# An antibody Fv interface on arsenate reductase 1

Target, arsenate reductase 1: MDKKTIYFICTGNSCRSQMAEGWGKEILGEDWNVYSAGIETHGVNPRAIEAMKEVDIDISNHTSDLIDNDILKQSDLVVTLCSDADDNCPILPPNVKKEHWGFEDPAGKEWSEFQRVRDEIKLAIEKFKLR

Starting Fv: VH: QVQLQQSGADLVRPGASVKLSCTASGFPITDHDMHWVKQRPEQGLEWIGRIDPKDGDTKYAPKFQDKATLTADTSSNTAYLQLSSLTSEDTAVYYCGRLLAAKSWGQGTTLTVSS VL: DIVMTQSQKLMSTSVGDRVSITCKASQIVSDRLAWYQQKPGQSPKPLIYLVLLRHTGVPDRFTGSGSGTDFTLTINNVQSDDLADYFCLQFYDDPPTFGAGTKLELK

In silico complex, binder last:
């Protein structure tokens, strides 16, 4: 049975989408190919790496990437993780569904914000899995 | 309405400095990088640099590294481009905006450097 | 810096025509290529992202194509509203660089 593809997109592909890719691979990985990208690239935030390490998920090898046309074309679902990414996502191919799961940006904020957003993203992906 | 409102046209003397502003409404400037672009009729569009308003991180094109300074003030939702040691080559229209997105850039600021 | 060459500085056309605007990079830029439209007295507006993807609100008569170093913006069934300057942009390597532009005007 072919896996479906989910593509998490945020503005910079540095925090929220990286955490979502990490959680997505852990939670959805048996049934879904999981990728992330940004409208821009800001590098992977070291505090996002540290936050995921606290929950035993290693994203240290992740890269901050722009949207890849080949991944986009094969995606079943694109999920935007912030209002900016949702407003600025280009027109998707007809077979690709789009959803918006908004989360606050932890970048530049206290450590507790990285942990909170990490855990909110986990919950959203767990709820998605149960659909 | 989401928009970027830039400061008005300016006429300045060579050797002076100028600070151009770009104020966002309808969204916080911390949503994305703010880019600045210079446009002259004969030289087209030139990328000056960008700033991440969340932490003030900047990147400049090499030719603007000693000419331009980018800053942002999140409390006033405004990004700034400061140009120093002005010459006639700095006469141009300056745009602020998002480089790779659907939203339109600001309306542009015409800067004229003349004695 | 990567040089983006738009060899067509000015193109004359008629309403209803099909027009192709070309852009060549001095080195491979993969799919990191965008197209902008600028009408007289206005700021540049994004049209095409990543060679192929239309931004929201851009009519489907605008299509992008190409790969590597050679890229094309095609306008089918040109309308008077499409008369503007068109720029390509590479964002593969810093600094991002624009082509010099192609002006589309009526015959």
């Amino acid at each position: 049975m072919d896996k479906k593809t989910i593509y998490f997109i945020c503005t910079g592909n540095s925090c929220r989408s990286q955490m979502a890719e990490g959680w997505g691979k852990e939670i959805l990985g048996e049934d879904w190919n999981v990728y992330s990208a940004g409208i821009e690239t800001h590098g992977v935030n070291p505090r996002a790496i540290e936050a995921m390490k606290e929950v035993d998920i290693d994203i240290s090898n992740h890269t901050s990437d722009l949207i890849d046309n080949d991944i986009l074309k094969q995606s079943d679902l694109v999920v935007t993780l912030c209002s900016d990414a949702d407003d600025n996502c280009p027109i998707l191919p007809p077979n690709v569904k789009k959803e918006h799961w908004g989360f606050e940006d932890p970048a530049g904020k206290e450590w507790s914000e990285f942990q909170r957003v990490r855990d909110e993203i986990k919950l959203a992906i767990e709820k998605f899995k149960l659909r | 309405q989401v928009q970027l409102q830039q400061s008005g046209a300016d006429l300045v003397r060579p050797g002076a400095s100028v600070k151009l502003s770009c104020t966002a409404s309808g969204f916080p400037i911390t949503d994305h990088d703010m880019h600045w672009v210079k446009q002259r009729p004969e030289q087209g569009l030139e990328w000056i640099g960008r700033i991440d308003p969340k932490d003030g991180d900047t990147k400049y094109a090499p030719k603007f590294q000693d000419k331009a300074t980018l800053t942002a003030d999140t409390s006033s939702n405004t990004a700034y481009l400061q140009l120093s040691s002005l010459t006639s080559e700095d006469t141009a229209v300056y745009y602020c905006g998002r480089l790779l997105a659907a939203k339109s850039w600001g309306q542009g600021t015409t800067l004229t450097v003349s004695s | 810096d990567i040089v983006m060459t738009q060899s067509q500085k000015l193109m004359s056309t008629s309403v209803g025509d099909r027009v192709s605007i070309t852009c060549k990079a001095s080195q491979i830029v993969s799919d990191r290529l965008a197209w902008y439209q600028q009408k007289p007295g206005q700021s540049p507006k994004p049209l095409i992202y990543l060679v192929l993807l239309r931004h929201t609100g851009v009519p489907d008569r605008f299509t992008g194509s190409g790969s590597g170093t050679d890229f094309t913006l095609t306008i089918n069934n040109v309308q008077s509203d499409d008369l503007a300057d068109y720029f390509c942009l590479q964002f593969y390597d810093d600094p991002p660089t624009f082509g010099a532009g192609t002006k589309l005007e009526l015959k």

The site spanned the target's I39–H42 loop, its L66–K73 and D84–P93 stretches, and nearby T11 and D105. At the start, VH R98 formed salt bridges with E40 and D84, while VL CDR-L2 lay against I67, L72, P90 and I91.

Binder residues carry a VH or VL prefix and are numbered sequentially along each chain; unprefixed residues belong to the target. All structures, and every gain, loss or tie in binding, were computed rather than measured. Each mutant was built on, and compared with, the best design so far, called the incumbent.

## The acidic patch, L66 and I91

The mutant with VH D31E and VL R32H was predicted to engage the target about as strongly as the starting design, which remained the incumbent. VH D31 had only grazed T11 and D84. The longer glutamate packed on D84 but brought like charges together, effects that may have cancelled. VL H32 rested on L66 as the arginine had.

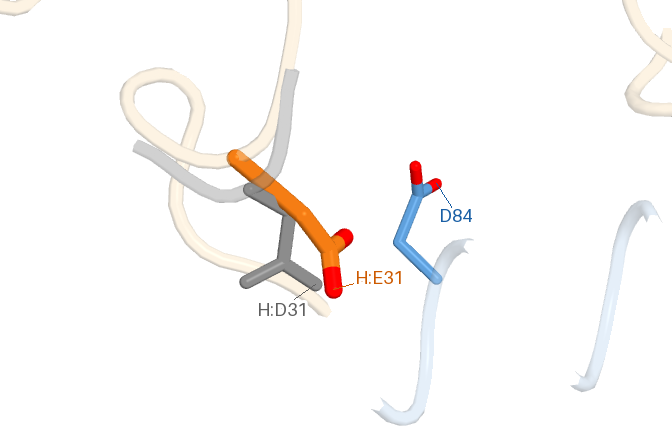
VH D31E beside D84, with the old side chain gray, the new one orange and target residues blue. Dashes in these pictures mark polar contacts in a single prediction; the description keeps to bonds found in a majority of the models.

Modelling estimated that VH H35L with VH R98W greatly diminished binding, and no reliable pose emerged. VH H35 had made no steady target contact. Tryptophan could not supply the positive charge that VH R98 offered E40 and D84, making that swap the likelier cause.

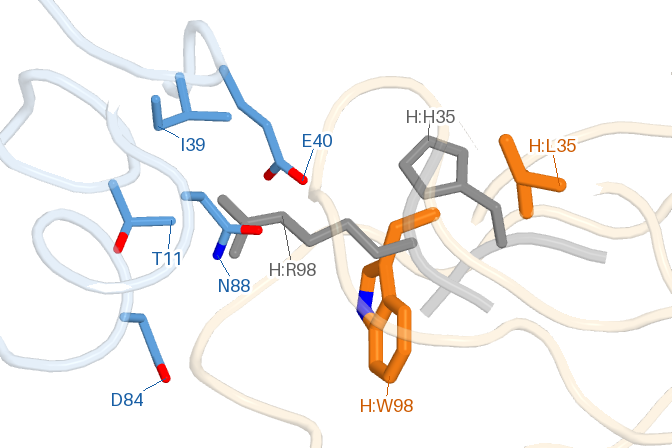
VH R98W and VH H35L with T11, I39, E40, D84 and N88.

VL R32K with VL R54L rendered the binder far less potent in the prediction, again without a dependable pose. VL R32 had packed on L66, while VL R54 had packed on I91 and shared a backbone hydrogen bond with it. Lysine kept the charge and leucine could in principle keep the backbone bond, so these contacts did not readily explain the loss.

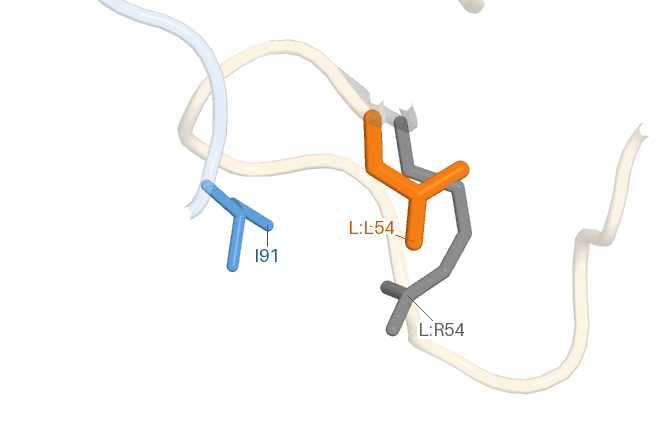
VL R54L beside I91.

## CDR-L2 and the loops it faced

Together, VH T30I, VH K54E, VL T56P and VL D93S yielded a far tighter predicted binder, which became the incumbent. VL T56 had brushed C89 and I91, whereas proline packed on N88 and C89 and may have stiffened the loop. VH K54E gave up a salt bridge to D105, and an unfavorable approach of VH D33 to E40 disappeared. VH 30 and VL 93 made no steady contact before or after. No single swap could be credited.

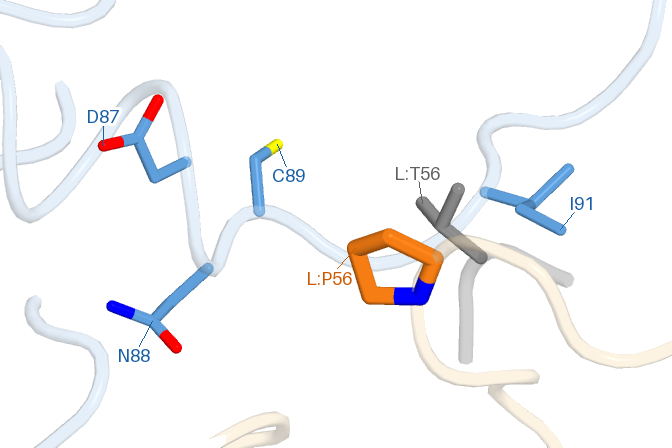
VL T56P with D87, N88, C89 and I91.

The VL L53F and VL P56I mutant was dropped, as it was predicted to bind far worse. Phenylalanine retained the leucine's packing on N69, L72 and P90 and also reached K73. Isoleucine at VL 56 left N88 and C89 for D87, a poorer partner for a nonpolar side chain. Either that shift or the ring's bulk may have been costly.

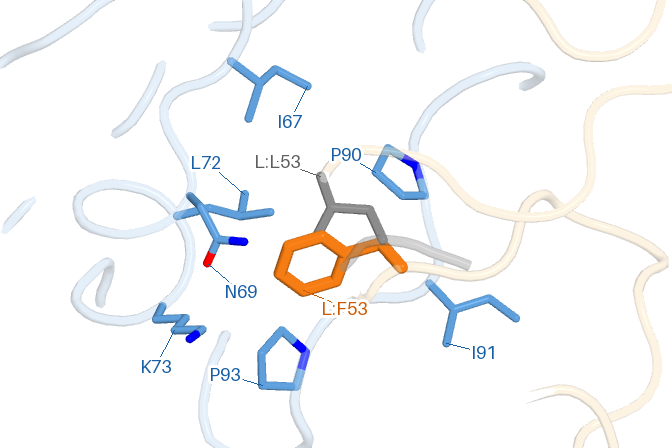
VL L53F with I67, N69, L72, K73, P90, I91 and P93.

For the mutant carrying VH R98L and VL P56T, computed association was strongly disfavored relative to the incumbent. Leucine only grazed E40, and the salt bridges to E40 and D84 were gone. The restored VL T56 traded proline's packing for a hydrogen bond to the C89 backbone. Lost charge pairing was a plausible cause, though the reversion may have contributed.

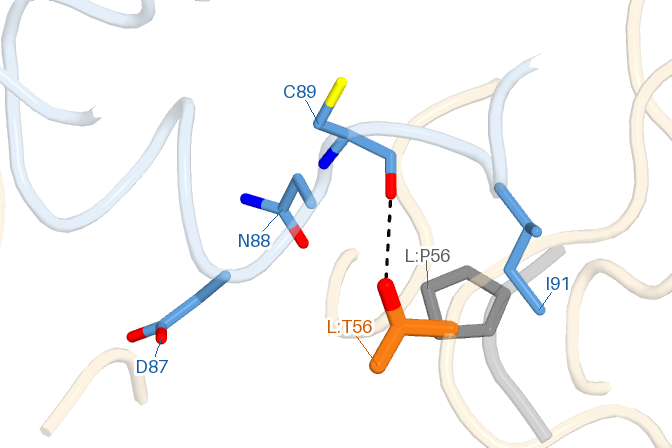
VL P56T with D87, N88, C89 and I91.

The mutant with VH K103F and VL L50I was predicted to engage the target more strongly and became the incumbent. VL L50 had packed on L66 and I67. Isoleucine, branched closer to the backbone, packed on I67 and N69 and kept the backbone hydrogen bond to N69. VL Y49 gained packing on I67, while VL P56 lost its packing on N88. VH 103 had little contact with N88 either way, so a better fit around I67 was a possible explanation.

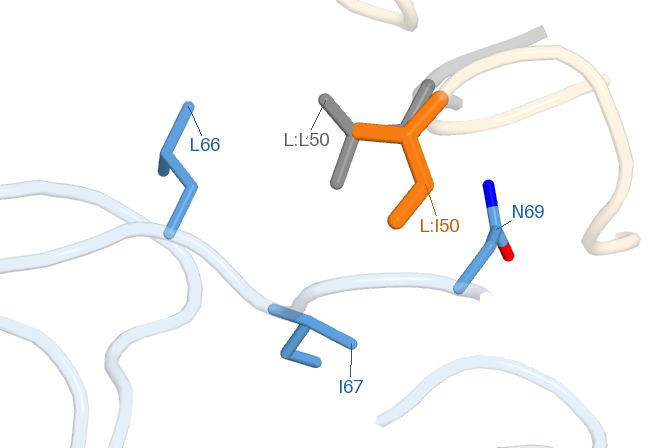
VL L50I with L66, I67 and N69.

## Around H42 and N69

By the model's estimate, VH H32Y with VH D33I diminished binding. VH H32 had packed on T11 and hydrogen-bonded to E40; tyrosine packed on T11 and D84 but lacked that bond. Isoleucine packed on H42, which the aspartate had merely skimmed. The added packing apparently did not repay the lost polar contact.

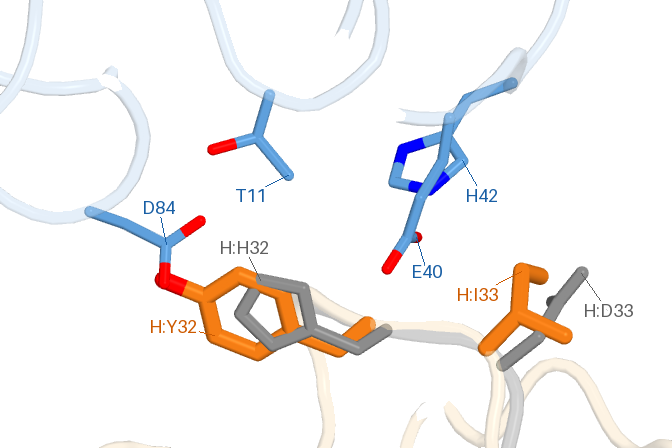
VH H32Y and VH D33I with T11, E40, H42 and D84.

VL D31Q with VL Y92K made the binder more potent in the prediction, and both swaps were carried forward. VL D31 had already hydrogen-bonded to N69. Glutamine, longer and able to donate as well as accept, kept that interaction, reached the N69 backbone and packed on the residue. It also removed a negative charge near D68 and D70. VL 92 had no steady contact in either form, which pointed to the glutamine without isolating it.

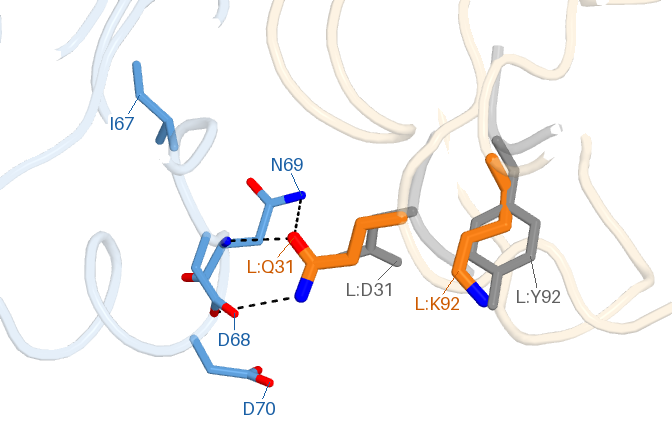
VL D31Q and VL Y92K with I67, D68, N69 and D70.

VH D52Y with VL I50E yielded a far looser predicted binder that could not be placed with confidence. VH D52 had hydrogen-bonded to H42, and VL I50 had packed on I67 and N69. Tyrosine may have been too bulky to preserve the bond, while glutamate would have put a charge against nonpolar I67, near acidic D68.

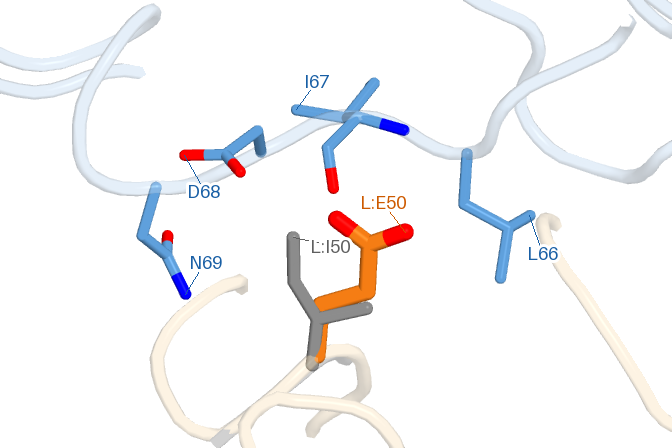
VL I50E, laid onto the incumbent's pose, with L66, I67, D68 and N69.

## CDR-H3 and the surrounding loops

The mutant combining VH H32Y, VH L100I, VL P56T and VL F91D was discarded, with far worse predicted binding and no reliable pose. It replaced the histidine bonded to E40, the proline on C89 and the phenylalanine on L66, where aspartate would have been a poor hydrophobic partner. VH L100 had only lightly touched I39, E40 and L66. The loss could not be apportioned.

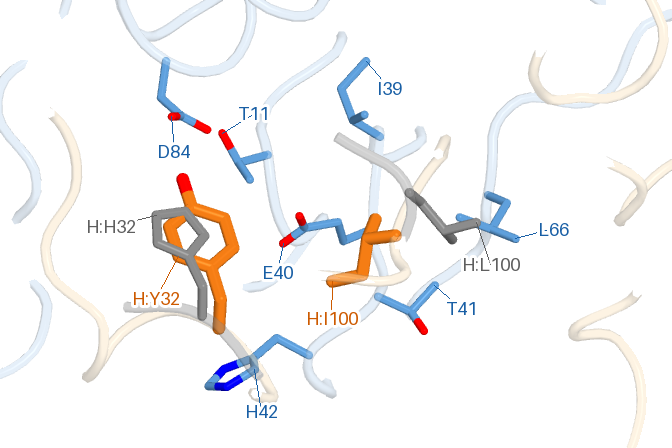
VH H32Y and VH L100I, laid onto the incumbent's pose, with T11, I39, E40, T41, H42, L66 and D84.

With VH A101Y, VL Y49M, VL R54W and VL H55M, modelled association was strongly disfavored. Framework residue VL Y49 had hydrogen-bonded to the I39 backbone and packed on I39, I67 and P90; methionine made no steady contact. VH Y101 took over that packing, without the bond, where alanine had only grazed E40 and N88. VL W54 preserved the I91 contacts, and VL M55 packed on P90, whereas the histidine had brushed I91.

Elsewhere, hydrogen bonds from VH A102 to N88 and VL Q31 to N69 were lost, as was VL R32 packing on L66. VH H32 and the VH D33 backbone gained contacts with E40, but the VH D33 charge also approached it. The relocated tyrosine may have shifted the whole interface.

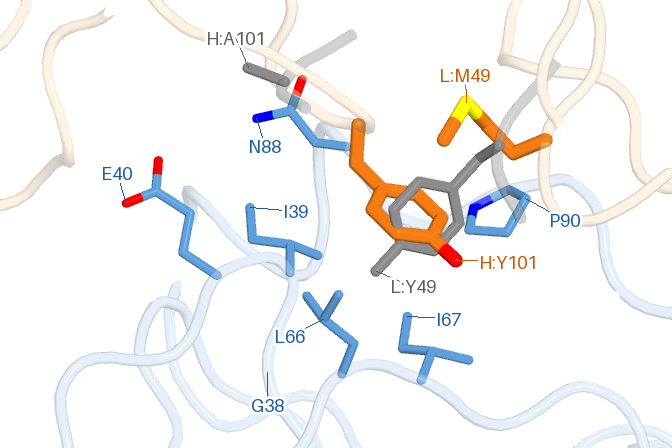
VL Y49M and VH A101Y with G38, I39, E40, L66, I67, N88 and P90.

The VH R98Q and VH F103Y mutant was predicted to engage the target far less strongly, and its pose was uncertain. VH F103 had scarcely touched N88. Glutamine, though polar, could not form the arginine's salt bridges with E40 and D84, consistent with a need for positive charge there.

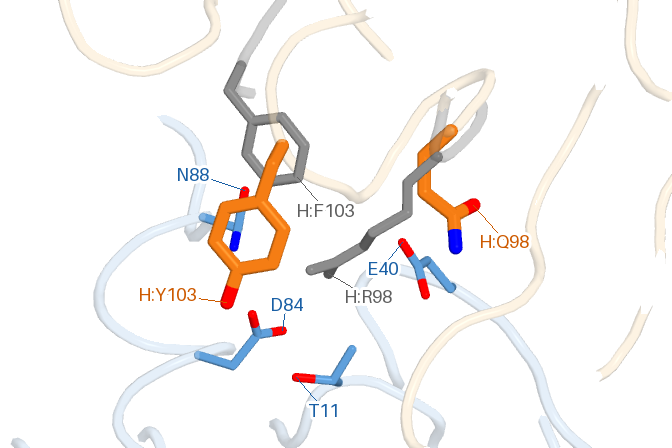
VH R98Q and VH F103Y, laid onto the incumbent's pose, with T11, E40, D84 and N88.

VH D31R with VL P56F was estimated to diminish binding greatly, leaving no trustworthy pose. VH D31 had sat near the like-charged D105, so charge alone would have favored arginine. VL P56 had packed on C89, and the larger phenylalanine may not have fitted, but the cause remained unresolved.

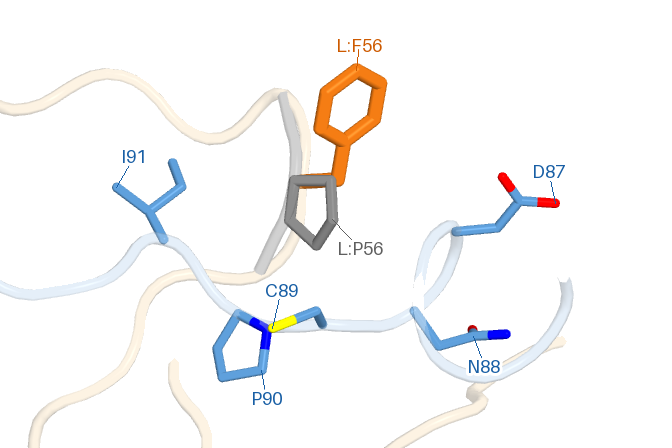
VL P56F, laid onto the incumbent's pose, with D87, N88, C89, P90 and I91.

## The whole interface

The best design carried VH T30I, K54E and K103F with VL D31Q, L50I, T56P, Y92K and D93S. It was predicted to bind far better than the starting Fv, through a confidently modelled interface.

Final Fv: VH: QVQLQQSGADLVRPGASVKLSCTASGFPIIDHDMHWVKQRPEQGLEWIGRIDPEDGDTKYAPKFQDKATLTADTSSNTAYLQLSSLTSEDTAVYYCGRLLAAFSWGQGTTLTVSS VL: DIVMTQSQKLMSTSVGDRVSITCKASQIVSQRLAWYQQKPGQSPKPLIYIVLLRHPGVPDRFTGSGSGTDFTLTINNVQSDDLADYFCLQFKSDPPTFGAGTKLELK

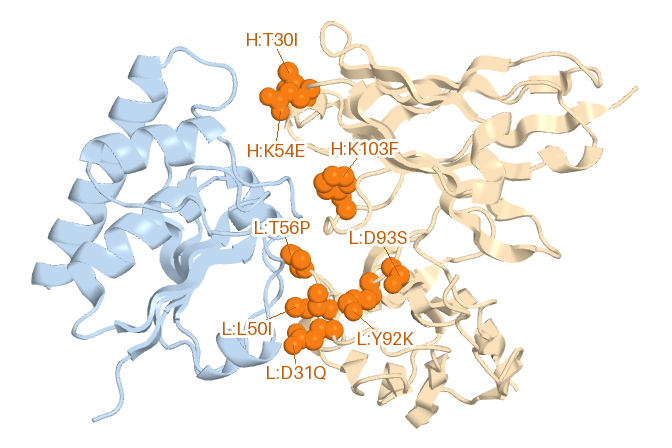
The final complex, with the target pale blue, the binder pale orange and side chains differing from the start as orange spheres.

Although swaps were never tested singly, the predictions favored arginine at VH 98 against E40 and D84, with hydrogen bonds from VH H32 to E40, VH D52 to H42 and the VH A102 backbone to N88. On VL, they favored tyrosine at 49 against I39, I67 and P90, aliphatic side chains at 50 and 53, and compact proline at 56 on C89. They also favored a neutral amide at VL 31 for N69, and retaining VL F91 on L66 and VL R54 on I91.

The predictions argued against an uncharged VH 98, tyrosine at VH 32, acidic residues facing L66 or I67, and replacing VL Y49 or VL P56. Extra bulk did not appear to compensate for lost hydrogen bonds.